# Mutating a minibinder against a nuclear transport factor 2 family protein

The target is a bacterial protein of the nuclear transport factor 2 family.

Target sequence: MKQQGQEDNMSRSKPGTAGPLSANAEFDESKMRAFAKHFFDSAESDDKDNFLACFAPEAIIWINTGELELTPSQTAEVLMVQLSGAITDKKYEQRRVNVFPGGFVERHLLCGTRKTDGYRVEMPACLVIEVNDEGKITRIDNYEDSAKAAEFYE

Starting binder: SGKSYVVILIEILLSILWNLIEDKEKVIEVGKKFLKEVEALKEGEGYVRLEYDDEESGQKLAARIDIEDREEAIEELKKLIKEMEEKL

This is the structural model for those sequences.
């Protein structure tokens, strides 16, 4: 049996107005979805300039492991120097994105091959990403499997 | 054998600062301050907070480091500090 890959999406509406339901024509869902793809494509390919350009100047990236608070430049250092120095074939697989006014949530499996021994490593993560009216990320809350994260560096 | 995740996290945090801060002696100072805080942990205390704010570079970093094995963390921090000092 062929599955179409559909998910049931909740309808969106403008907050705070009583009365008949109205279409949420002001929110451009496809633009936010394209932005989410661009952001993670940039991180995947170690495209530091495009990655950094996605952030507002005072953006904070929070990571549950260690309750880290990083700047965008520090986050690029983690992803493109530390991680890419430890693995080859870095890839975000199984990407699932739910978009909404003010941001998106991405779930994915971060994958790679350890340079030390050729072992395949995978880490599930869920990122809640806030985007301002200028289309820039202001905050990322990153929830990852910390035990899997460690395996990348063994 | 693999390192505990707390050791890996400490190495990553210090490496971030090492690569982004021009004054490498400041990074060594951060490592030494963190070592002192780990050494000062009382039995039953499980974490240290690292906070760093360097106005010159604009680098800020904050973390909660859960210390599961105090002696292991001390040994690894001393090793990392020595390695940084040898690179000067």

All structures here are computer models, and all binding outcomes are predictions drawn from them, not measurements.

## The middle of helix 1

The first variant, I16→V + A62→S, greatly helps predicted binding. On the binder's helix 1, I16 lies against target Q74, E77 and V78; the shorter valine keeps the first two. On binder strand 2, S62 retains alanine's backbone hydrogen bond to the backbone of target E69. Elsewhere, binder I12 gains target Q82 and binder L9 loses target L68. A smaller residue 16 may let the helix settle differently, but neither mutation can be credited alone. This variant becomes the template, the best design so far, on which new mutations are made.

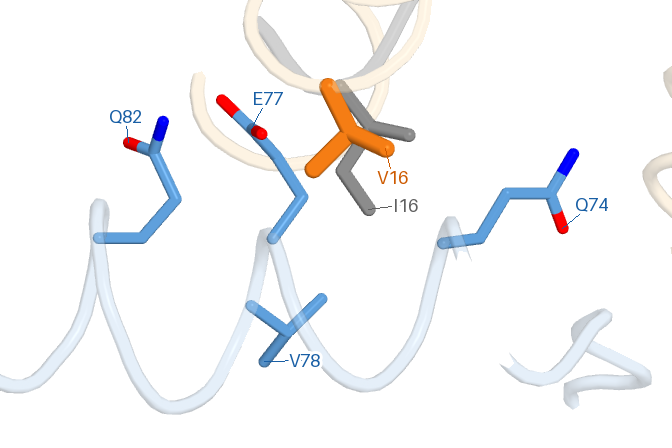
I16→V with target Q74, E77, V78 and Q82, showing the old side chain in gray, the new one in orange and target residues in blue. Here and below, any dashes link polar atoms that lie close in one sampled model; only those that persist from model to model count as bonds in the text.

Relative to the template, I12→P + S15→R makes the predicted interaction much weaker. Binder I12 rests against target Q82 and Y153, whereas proline offers only a backbone hydrogen bond to Q82. Binder residue 15 just grazes Q82 either way. Binder Y5 and I8 also lose target A150 and Y153, respectively. Proline lacks the amide hydrogen that a helix relies on, so distortion of helix 1 is a plausible cause. The template stays.

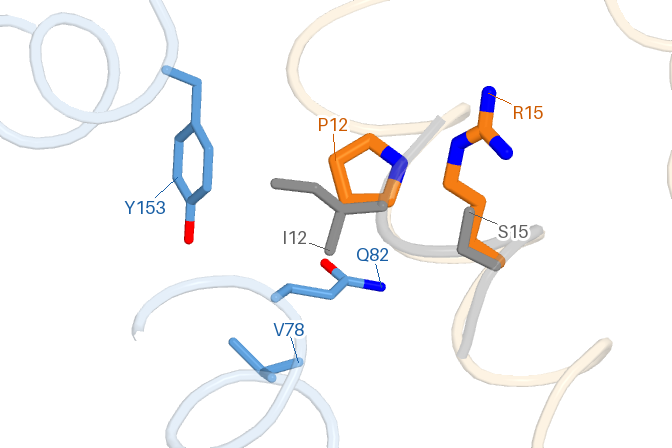
I12→P + S15→R with target V78, Q82 and Y153.

## Strand 2 and helix 1 along the target

G58→M has essentially no effect on predicted binding. Glycine, on binder strand 2, only brushes target T71, and methionine finds no lasting partner. Binder L61 picks up target Q74 without evident benefit, and the mutation is not kept.

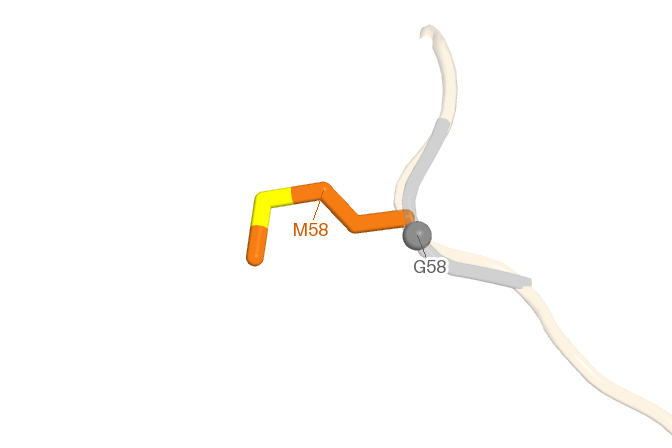
G58→M, with no target residue near enough to draw.

For V16→L + L61→F, predicted affinity is far lower than the template's. Binder L16 meets target Q74 and E77 as valine does, while binder residue 61 goes from skimming target E69 to skimming L68 and E69. New contacts even appear elsewhere, including binder L20 with target E77, so contacts do not explain the drop. Both mutations add bulk, which may fit poorly, and both are discarded.

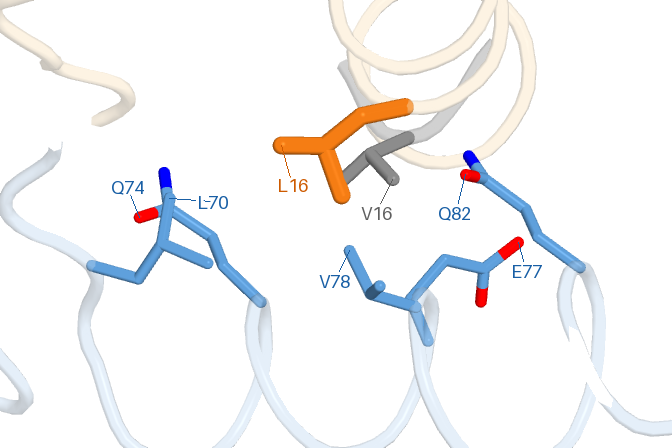
V16→L with target L70, Q74, E77, V78 and Q82.

K60→R, when placed in the template, leaves predicted binding about where it was. This strand 2 residue hydrogen-bonds to target Q74 through its backbone, which lysine and arginine supply equally well. The binder keeps K60.

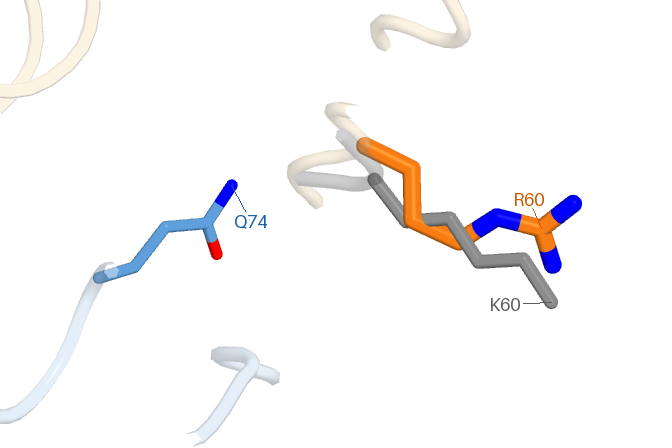
K60→R with target Q74.

Modeling Y5→F + L17→F shows that the pair neither helps nor hurts binding appreciably. Either ring at binder position 5 lies against target T65 and A150, suggesting that the tyrosine hydroxyl adds little in this template. Further along helix 1, residue 17 hardly reaches target Q74 in either form. Neither mutation is carried forward.

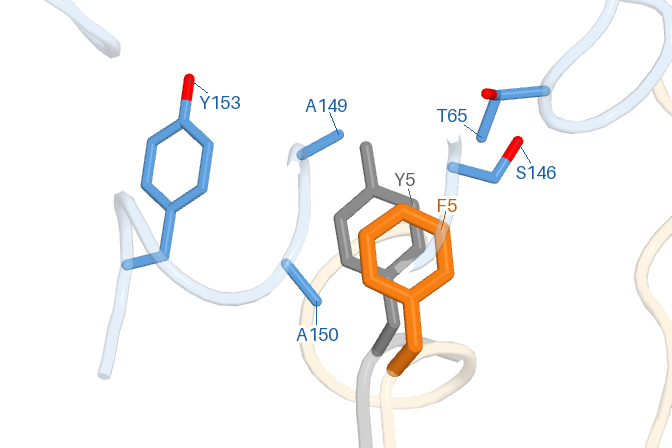
Y5→F with target T65, S146, A149, A150 and Y153.

Compared with the template, L20→F + G58→N makes the modeled interaction far weaker. On helix 1, L20 contacts target Q74, while phenylalanine spreads across S73, Q74 and E77. Binder N58 loses glycine's faint touch on target T71. Binder V16 also parts from target E77, and the backbone hydrogen bond between binder S62 and target E69 disappears. The ring may win its contacts at its neighbors' expense, though this variant cannot separate the two mutations. The template is unchanged.

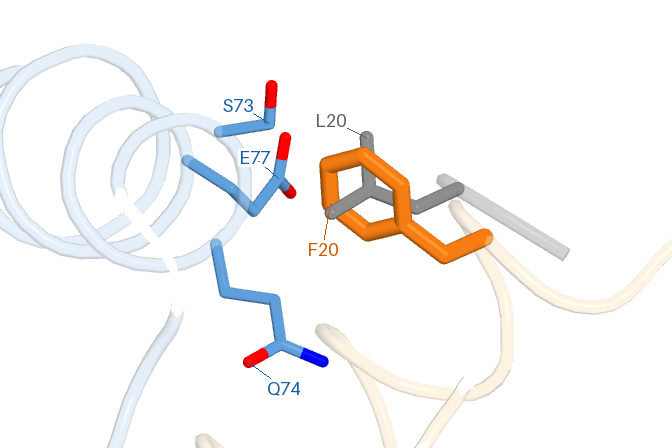
L20→F with target S73, Q74 and E77.

## The contact face of helix 1 and the scaffold around it

I21→E improves predicted binding and joins the template. Neither residue at this binder loop position holds a contact with the target, so the effect is presumably indirect, perhaps because a charged side chain suits the loop better. Binder L61 gains target Q74, but that contact also appears with G58→M, so it is not a sufficient explanation.

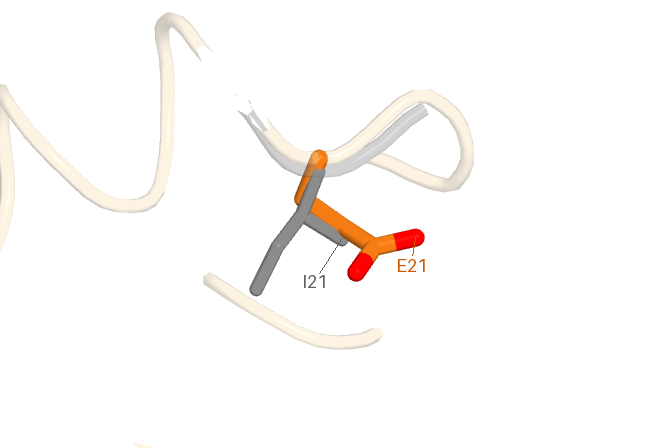
I21→E, with no target residue within drawing range.

Variant I8→F + V16→K has a far lower predicted affinity than the template. Beforehand, binder I8 meets target Y153, and binder V16 meets target Q74 and E77. Afterward, the binder cannot be placed reliably, so its contacts are unknown. Lysine might seem a good partner for target E77, but a long, charged side chain could be hard to fit where valine sits, and the new ring could also interfere. Both mutations are dropped.

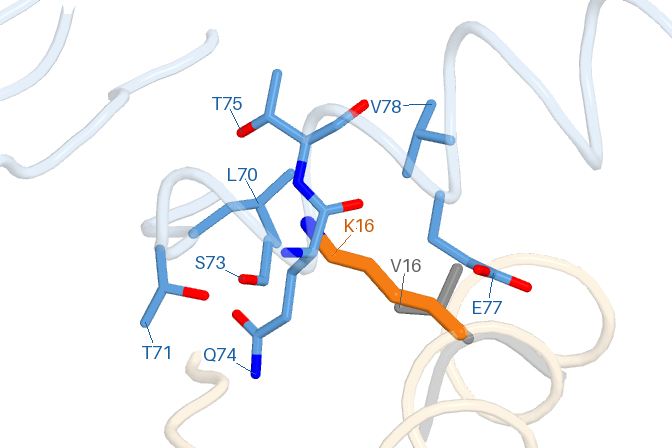
V16→K, laid onto the earlier design's pose, with target residues including Q74, E77 and V78.

Introduced into the template, K36→E + D66→P leaves computed binding roughly unchanged. These binder positions, on helix 2 and strand 2, have no stable target contact before or after. The salt bridge from binder R49 to target E67 is lost, which suggests it is dispensable here. The pair is not adopted.

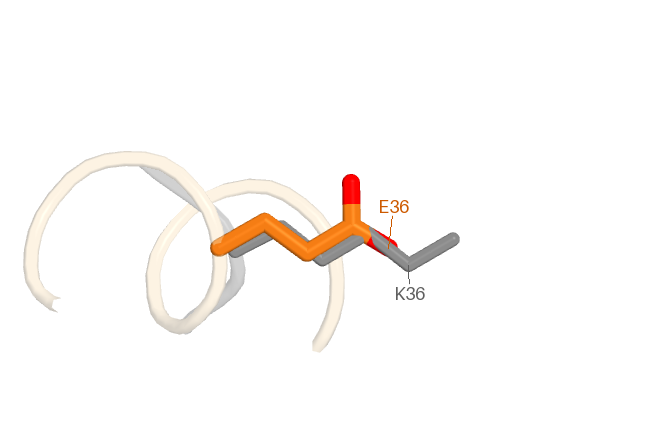
K36→E, with no target residue close enough to show.

When evaluated, E43→D neither helps nor hurts predicted binding noticeably. It shortens an acidic side chain in a binder loop, and neither version engages the target. The template retains E43.

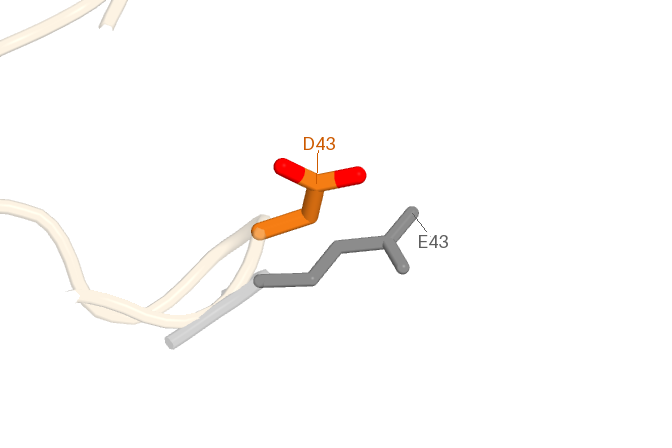
E43→D, with no target residue near enough to appear.

Relative to the template, V16→A makes the predicted interaction weaker. Alanine still reaches target E77 but loses Q74, and a new contact between binder I12 and target V78 does not compensate. A lone methyl group probably underfills the site, and valine stays.

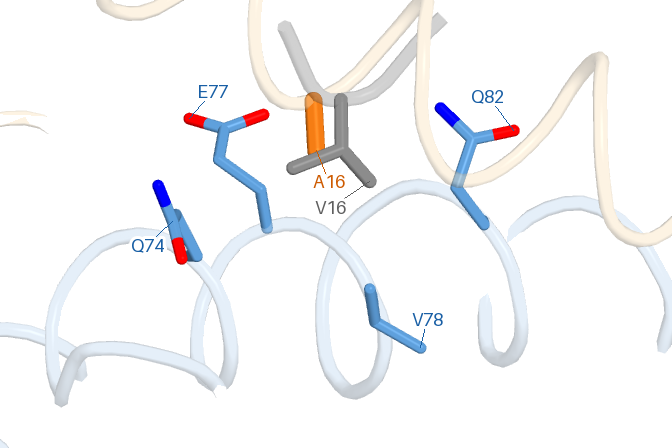
V16→A with target Q74, E77, V78 and Q82.

## Around target L68 and Q74

L13→I + F34→I improves predicted binding, and both mutations enter the template. On helix 1, residue 13 sits against target L68 before and after; on helix 2, residue 34 has no persistent target contact. Binder L9 regains target L68, and binder Y5 now hydrogen-bonds to the backbone of target G66. In exchange, binder I12 and L20 lose contacts with target Q82 and S73, respectively, and binder R64 loses its salt bridge to target E67. Repacking within the binder may shift helix 1, but each mutation's share is unknown.

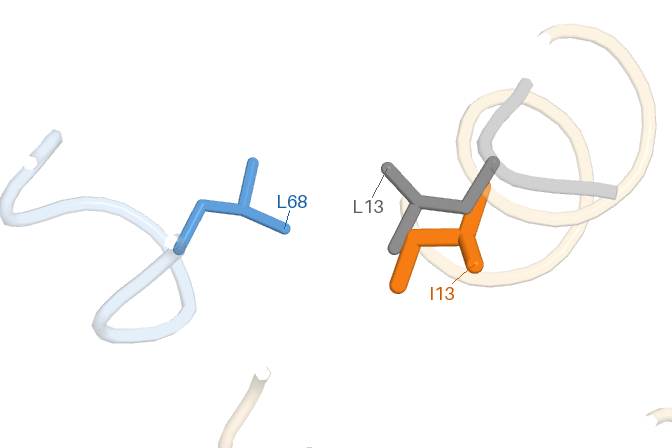
L13→I with target L68.

With L61→F alone, expected affinity is lower than the template's. Leucine on strand 2 nestles against target L70 and Q74, whereas phenylalanine only grazes E69, L70 and Q74. Binder Y5 loses its hydrogen bond to target G66, although binder V16 gains target V78 and binder R64 recovers its salt bridge. The flat, rigid ring seems a poorer match for this surface, and it is not kept.

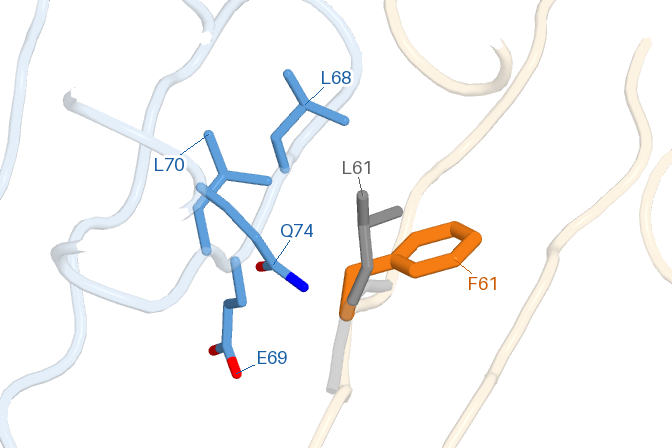
L61→F with target L68, E69, L70 and Q74.

L20→F, placed in the template by itself, shifts predicted binding unfavorably. The ring again extends leucine's contact with target Q74 to S73 and E77, and binder V16 again loses E77. Binder Y5 loses its bond to target G66, and binder L9 leaves target L68. This supports the inference that extra bulk here unsettles the rest of helix 1. Leucine is retained.

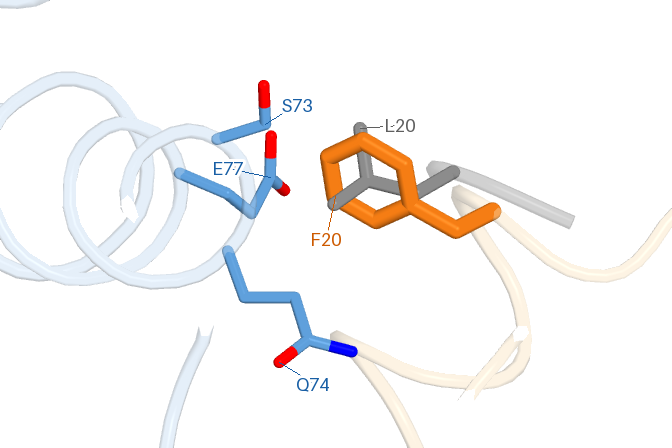
L20→F with target S73, Q74 and E77.

## The interface as a whole

The best design carries L13→I + I16→V + I21→E + F34→I + A62→S and is predicted to bind far better than the starting binder.

Final binder: SGKSYVVILIEIILSVLWNLEEDKEKVIEVGKKILKEVEALKEGEGYVRLEYDDEESGQKLSARIDIEDREEAIEELKKLIKEMEEKL

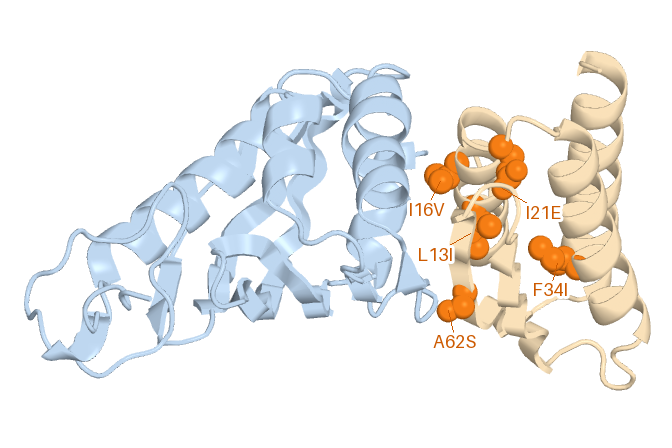
The whole final complex, with the target in pale blue, the binder in pale orange and side chains that differ from the start as orange spheres.

The predictions favor an unbroken helix 1 with a mostly aliphatic face: binder I8 and I12 against target Y153, binder L9 and I13 against target L68, and binder V16 and L20 against target Q74. Hydrogen bonds flank this face, from binder Y5 to target G66 and from binder N19 to target E77.

Strand 2 binds largely through its backbone, with binder K60, S62 and R64 bonding to target Q74, E69 and G66, respectively. Its side chains add a hydrogen bond from Q59 to target Q74 and a snug fit of L61 against target L70 and Q74. Away from the interface, glutamate is favored over isoleucine at binder position 21.

Around target Q74, the models reward fit over size, preferring valine at binder position 16 and leucine at 20 and 61. They disfavor alanine at 16 and phenylalanine at 20 or 61. Proline at 12 and leucine or lysine at 16 also look best avoided, although each appears only alongside a second mutation.